# Side-chain replacements in a nanobody designed against an Inovirus Gp2 family protein

Target, an Inovirus Gp2 family protein from Gammaproteobacteria: MISQVNAMLTYHSKVILIRFDLRLYAYTVDNSVITKFNRILFKWLKRKYGLKRIGFMWCRELEKAKQQHYHYALMLDGHKVRHPHDILIKVKQIWNEQLQGSEFTPKRCYYNLKRDDYNSIARAIWRISYLAKTRGKGYKPSQTKNYGTSRIKPKSG

Starting nanobody binder, numbered sequentially along the chain: QVQLQESGGGLVQAGGSLRLSCAASGSISSDDTSGWYRQAPGKEREFVAAILLGGTLLYADSVKGRFTISRDNAKNTVYLQMNSLKPEDTAVYYCAVLRPLRDDKDYWGQGTQVTVSS

Predicted structure:
Amino acid sequence: MISQVNAMLTYHSKVILIRFDLRLYAYTVDNSVITKFNRILFKWLKRKYGLKRIGFMWCRELEKAKQQHYHYALMLDGHKVRHPHDILIKVKQIWNEQLQGSEFTPKRCYYNLKRDDYNSIARAIWRISYLAKTRGKGYKPSQTKNYGTSRIKPKSG
Amino acid sequence: QVQLQESGGGLVQAGGSLRLSCAASGSISSDDTSGWYRQAPGKEREFVAAILLGGTLLYADSVKGRFTISRDNAKNTVYLQMNSLKPEDTAVYYCAVLRPLRDDKDYWGQGTQVTVSS
Repeated sequence: MISQVNAMLTYHSKVILIRFDLRLYAYTVDNSVITKFNRILFKWLKRKYGLKRIGFMWCRELEKAKQQHYHYALMLDGHKVRHPHDILIKVKQIWNEQLQGSEFTPKRCYYNLKRDDYNSIARAIWRISYLAKTRGKGYKPSQTKNYGTSRIKPKSG
Repeated sequence: QVQLQESGGGLVQAGGSLRLSCAASGSISSDDTSGWYRQAPGKEREFVAAILLGGTLLYADSVKGRFTISRDNAKNTVYLQMNSLKPEDTAVYYCAVLRPLRDDKDYWGQGTQVTVSS
């Protein structure tokens, strides 16, 4: 998580981080639903905003009712995306209409990160640090992952 | 609900050390983020240090190498060891806890004054 925030900031002096939750009314044994969600969303984002790269992280959680829940953080070029409104509408459209789930937007649903403003970065990391929890709970590579991330490499030189 | 109480502040000369403690009324769990913020007069509250979920430590650049955050879960206490103190470290220091998997609220202590004289 921290590495992907840092990698995005090597390319962009401003990054917008957008937080939302995606809920299914049932459990699935794999993460194909979030992979399909990513494919649809990223195609739309690249077309609408002309994005060169998209940072993301999600973690999967099971509630007591055996409903799966994705905590999602999206990281985009803050010069091209200044407010999450249209993106959150599209997220809801994709998740509700194509994947038959429900979307939830928390009160603090976005953060404007600036490369030269450490407090802006720390505030976002403070709020979203729980997305790293599933990596620390004994994830094993041979099993279905409870998290997913972009793999953006920091800008060279 | 969690109530936080800081202690260990005071007056110290530049180059000196202080250890701040933050006692919690409820259990602090590994699912919680714990940290320290500070606020100097006329400035916005700023981040100092945190123990994130999974145990990752995060420090503001201005305190790296001088400050060390730690946590004792058995005592429900978070510590900030402050070494090589500078006058610009003078502030009210606040303990903070975030419970993202419970109520997603920031809990704050009342603060402890740290004054570093030259």

All structures and binding changes came from a computational model assessing predicted interfaces, and none was measured.

## CDR2 and neighbouring loops

Y59G, in the binder's CDR2, was predicted to be damaging relative to the starting design. Y59 had formed a backbone hydrogen bond to target Y118, whereas the mutant could not be placed reliably on the target. Glycine can make the same backbone bond, so its flexibility or the loss of supporting bulk may have been responsible.

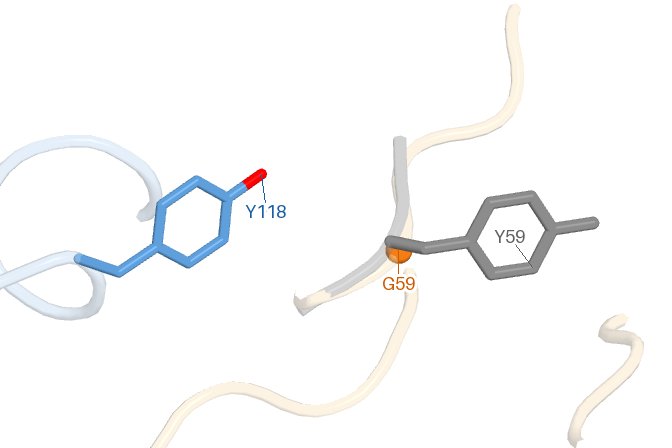
Binder replacement Y59G beside target Y118, with the old side chain in gray, the new one in orange and the target in blue. Here and below, any dashes link polar atoms that lie close in one sampled model; the text follows the consensus of the predictions, so the two can differ.

Predicted affinity rose with L53P, also in CDR2. Leucine had lain against target Y130 and K133, while proline lay against S129 and K133. Elsewhere, binder D106 lost its salt bridge to target R108. These contacts did not explain the gain, though proline may have favoured a suitable loop shape. L53P was carried forward.

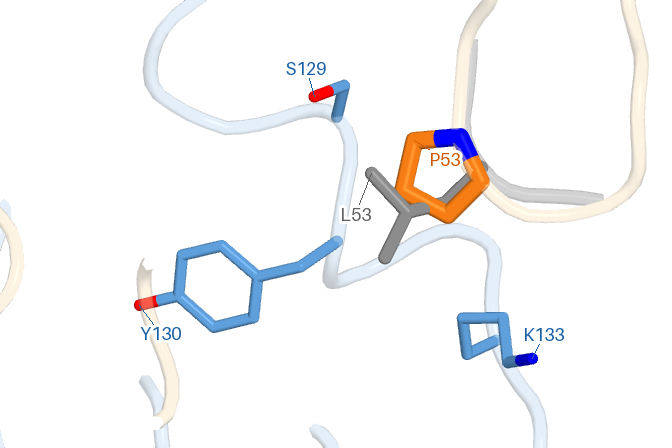
L53P with target S129, Y130 and K133.

The CDR3 replacement L101S was predicted to be tolerated, leaving the best design so far unchanged. Leucine had only grazed target E61 and H71, and serine only brushed Y130, suggesting that neither contributed much. The salt bridge from binder D31 to target K133 disappeared without evident cost.

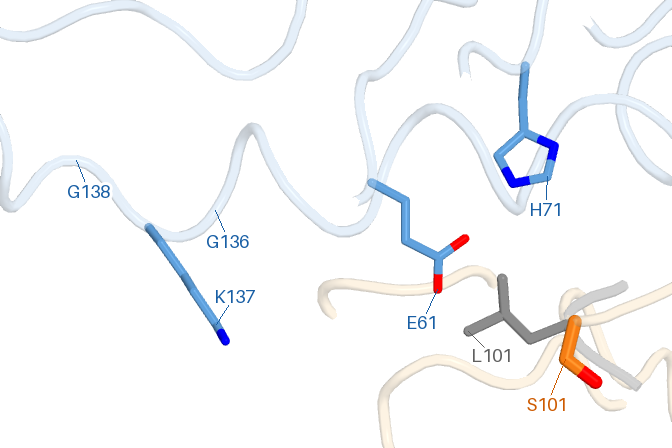
L101S with target E61, H71 and G136 to G138.

D31T, in CDR1, left predicted affinity about the same and was not kept. Threonine rested against target K133 where aspartate had formed a salt bridge, and binder D104 lost its backbone hydrogen bond to target R127. The charge pair thus seemed dispensable, as is common for salt bridges that compete with water.

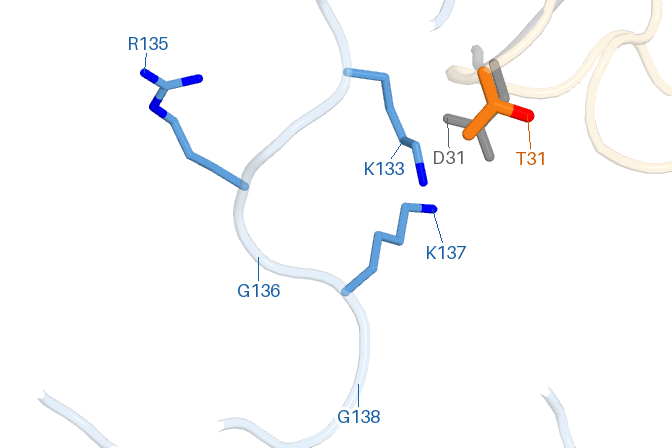
D31T with target K133 and R135 to G138.

The CDR2 mutant L52Y was far less likely to bind, by the model, than the best design so far. Leucine had contacted target S129, but with tyrosine no dependable binding arrangement emerged. The larger, more rigid ring may have been hard to fit against the target helix.

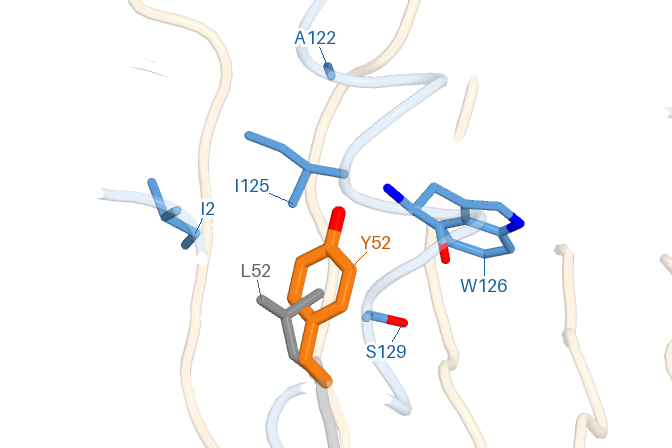
L52Y laid onto the earlier design's pose, with target I125, W126 and S129.

## Around target W126 and R127

For L98Y, in the binder's CDR3, the predicted effect was positive. Both side chains lay against target W126 and R127, but an aromatic ring may have better suited the flat indole and guanidinium groups. Binder S30 gained a hydrogen bond to target K133, while binder D104 lost its salt bridge and backbone hydrogen bond to R127. L53P/L98Y became the best design so far.

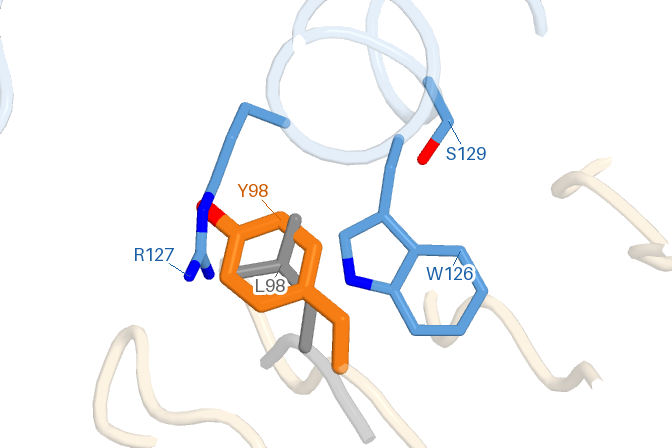
L98Y with target W126, R127 and S129.

With Y98K at the same position, predicted affinity fell sharply. Tyrosine had covered target W126 and R127, whereas the lysine mutant found no convincing placement. Losing the ring and bringing a positive charge near R127 could both have contributed.

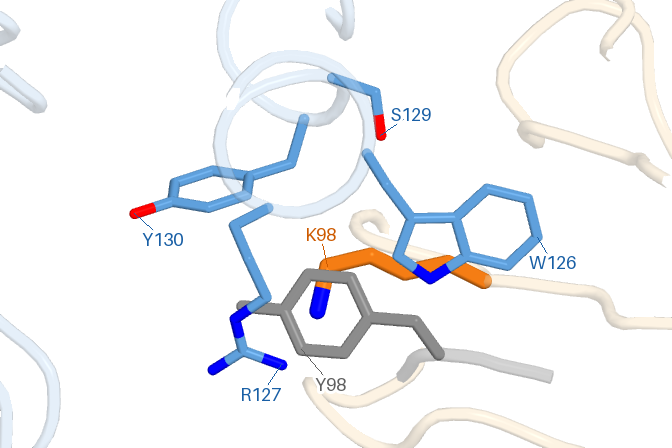
Y98K with target W126, R127, S129 and Y130.

Y98E was predicted to be severely damaging. Glutamate could in principle have paired with target R127, yet the complex could no longer be modelled with confidence. A complementary charge apparently could not substitute for the tyrosine's packing on W126 and R127.

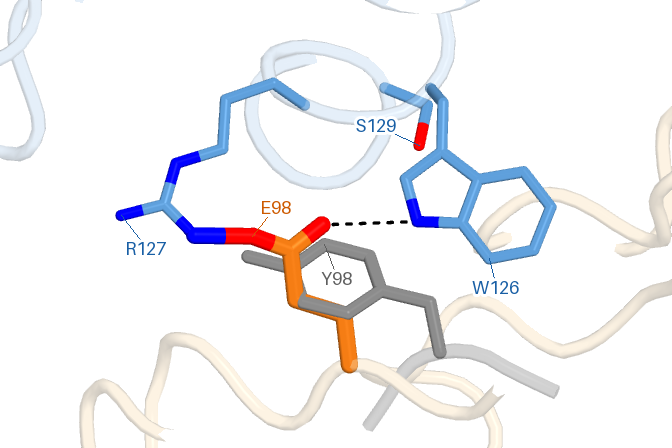
Y98E with target W126, R127 and S129.

Y98N had a negative predicted effect, though a milder one than the charged replacements. Asparagine still met target W126 but no longer reached R127, and the hydrogen bond from binder S30 to target K133 was lost. The small polar amide probably offered too little surface, and Y98 was retained.

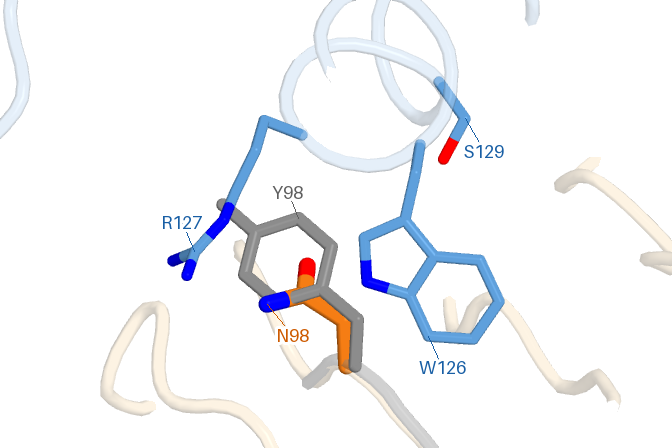
Y98N with target W126, R127 and S129.

G35N, in CDR1, made the design much less likely to bind, by the model. Glycine had made only marginal contact with target W126, and the mutant had no well-defined bound position. The absence of a side chain here may have left room for the tryptophan.

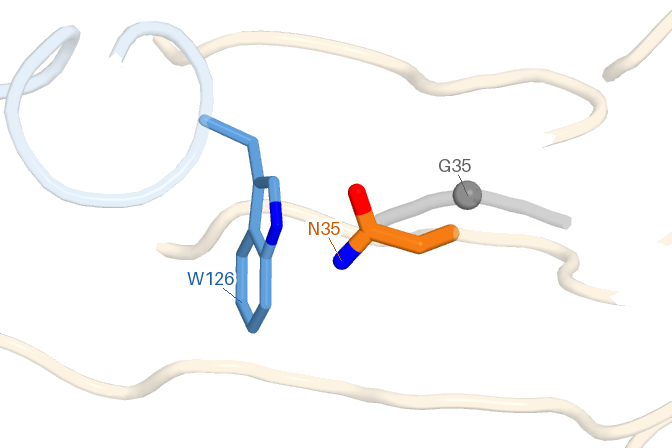
G35N with target W126.

## The CDR2 and CDR3 contact surface

In CDR2, Y59L was predicted to be neutral and was not adopted. Leucine preserved the backbone hydrogen bond to target Y118. Together with the glycine result, this suggested that the position needed a side chain to support its backbone, but not necessarily an aromatic one.

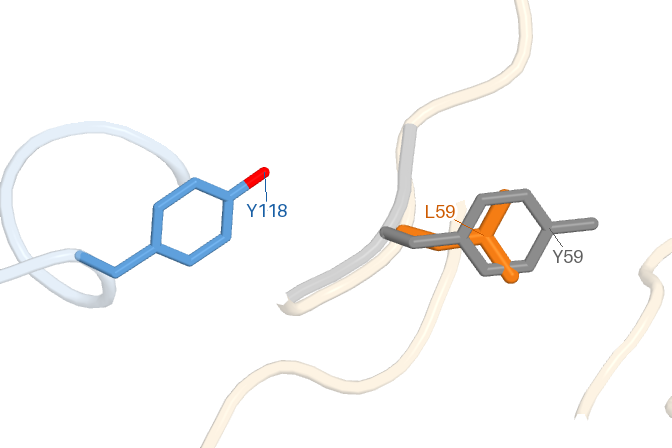
Y59L with target Y118.

Predicted affinity held steady with P53Y. Tyrosine kept the proline's contacts with target S129 and K133 and added Y130 and A132. However, K133 lost its hydrogen bond from binder S30 and its salt bridge with binder D31. Broader packing may have been offset by these polar losses, and proline stayed.

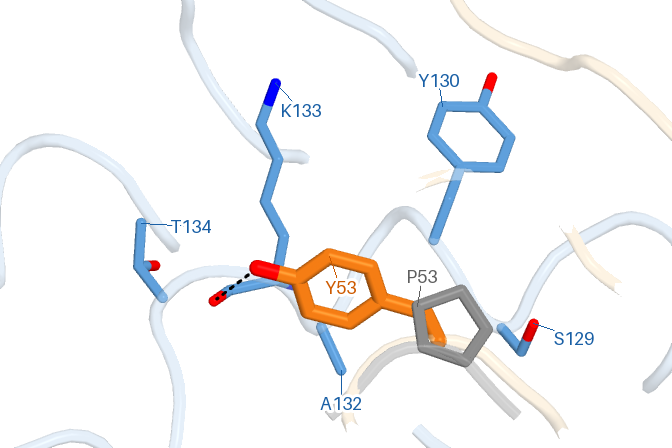
P53Y with target S129, Y130, A132 and K133.

The predicted effect of Y98R, in CDR3, was strongly negative. Where tyrosine had sat against target W126 and R127, arginine gave no reliable complex. Although its guanidinium group is flat and can stack, it is also charged, and every charged residue tried here fared poorly.

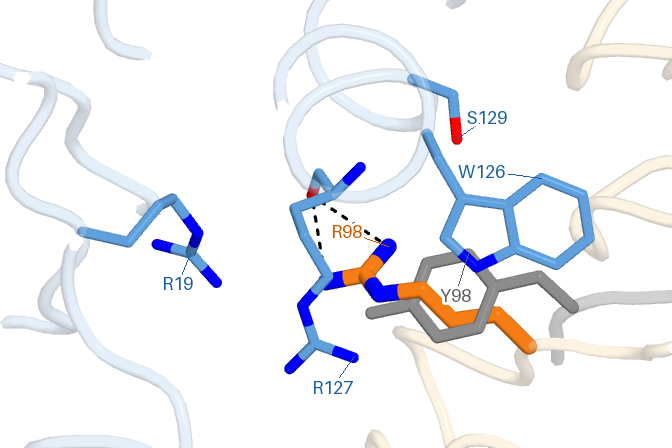
Y98R with target R19, W126, R127 and S129.

L52Y, now made in the L53P/L98Y background, was predicted to be damaging, though less so than before. Leucine had contacted target I125 and S129 in this design, and tyrosine kept both while also reaching W126. The contacts alone did not explain the decline, but crowding by the ring would fit both results. Leucine was retained.

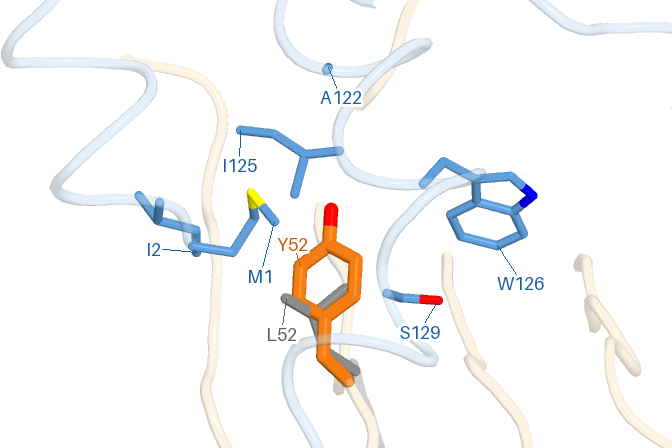
L52Y with target A122, I125, W126 and S129.

## CDR1 and CDR3 near target S129 and Y130

T33H, in CDR1, caused a large fall in predicted affinity. Threonine had rested on target W126 and hydrogen-bonded to S129. Histidine kept the W126 packing but bonded to the backbone of W126 instead. The new bond may have been a poor exchange, or the ring too bulky for the site.

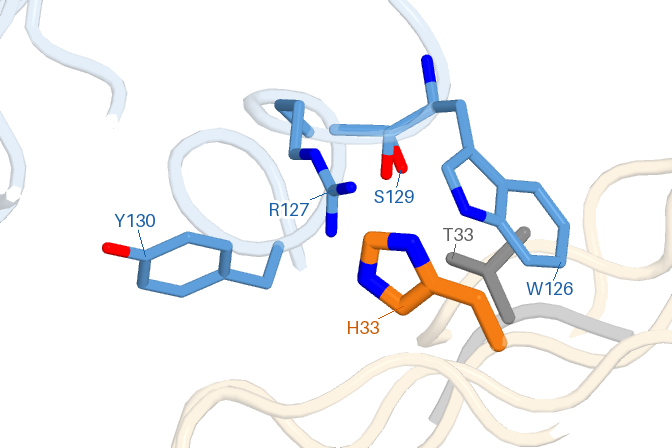
T33H with target W126, R127, S129 and Y130.

The CDR3 mutant P100F was more likely to bind, by the model. Proline had contacted only target Y130, whereas phenylalanine also reached L131 in the helix and R19 and H71 in the strands. Binder Y98 gained a hydrogen bond to the backbone of target R127, and binder S30 lost its bond to K133. The larger nonpolar ring probably covered a surface beyond proline's reach. P100F was carried forward.

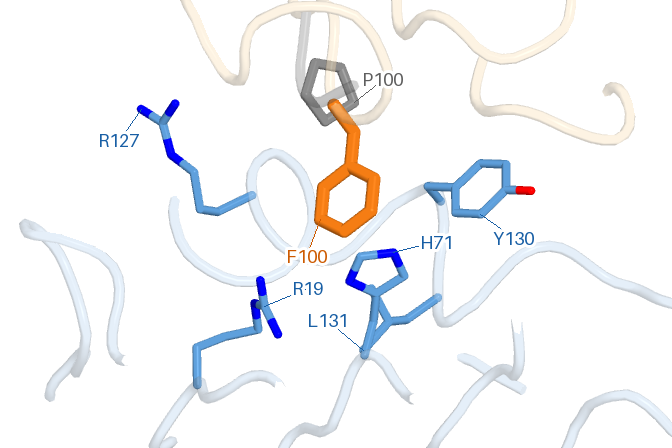
P100F with target R19, H71, Y130 and L131.

In that background, T33M was predicted to be highly damaging. Threonine had fitted against target W126 and S129, with a hydrogen bond to the latter, while the methionine mutant could not be positioned with any certainty. Like histidine, methionine is larger and lacks a hydroxyl, so the effects of size and hydrogen bonding could not be separated.

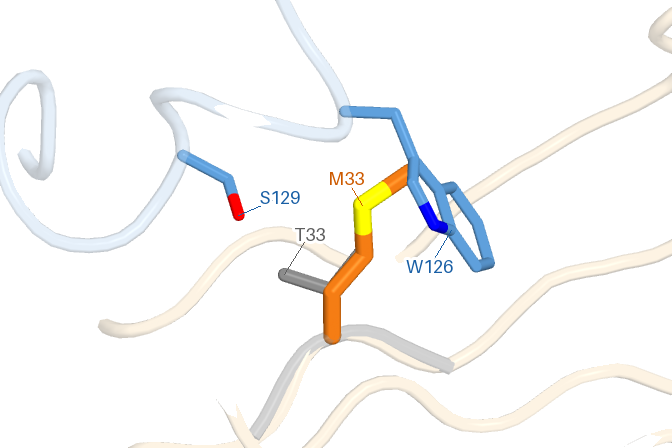
T33M laid onto the earlier design's pose, with target W126 and S129.

## The whole interface

The best design overall was L53P/L98Y/P100F. It was far more likely to bind, by the model, than the starting nanobody, although its interface was predicted with only moderate confidence.

Final sequence: QVQLQESGGGLVQAGGSLRLSCAASGSISSDDTSGWYRQAPGKEREFVAAILPGGTLLYADSVKGRFTISRDNAKNTVYLQMNSLKPEDTAVYYCAVYRFLRDDKDYWGQGTQVTVSS

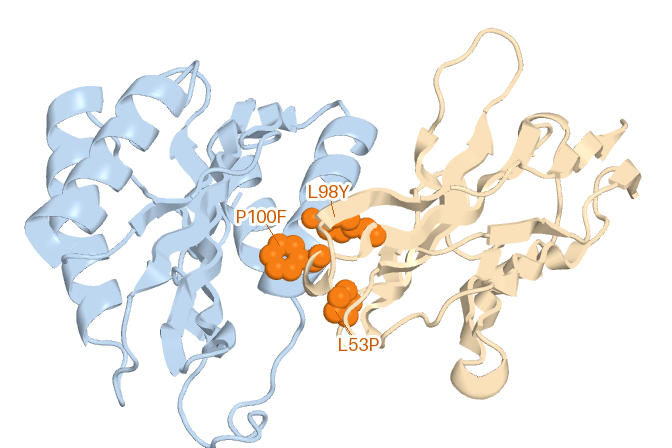
The final complex, with the target in pale blue, the binder in pale orange and the side chains of L53P/L98Y/P100F as orange spheres.

The predictions favoured a binder that covered the target's helical surface from Y118 to L131, centred on W126. Binder T33, Y37, A50, A96 and Y98 surrounded that tryptophan, while D106 hydrogen-bonded to it and formed a salt bridge with target R127. Binder F47, Y59 and A60 met the Y118 end. Of these residues, only T33, Y59 and Y98 were varied, so the roles of the others rested on modelled contacts alone.

The preferred CDR3 side chains were aromatic: tyrosine at 98 against target W126 and R127, and phenylalanine at 100 against R19, H71, Y130 and L131. Elsewhere in the binder, the model favoured the small hydroxyl-bearing threonine at 33, glycine at 35 and aliphatic leucine at 52. Proline or tyrosine served at 53, and tyrosine or leucine at 59, while positions 31 and 101 tolerated the small polar residues tried.

The predictions argued against charged or small polar residues at binder position 98, glycine at 59, and added bulk at 33, 35 or 52, even where that bulk made new contacts.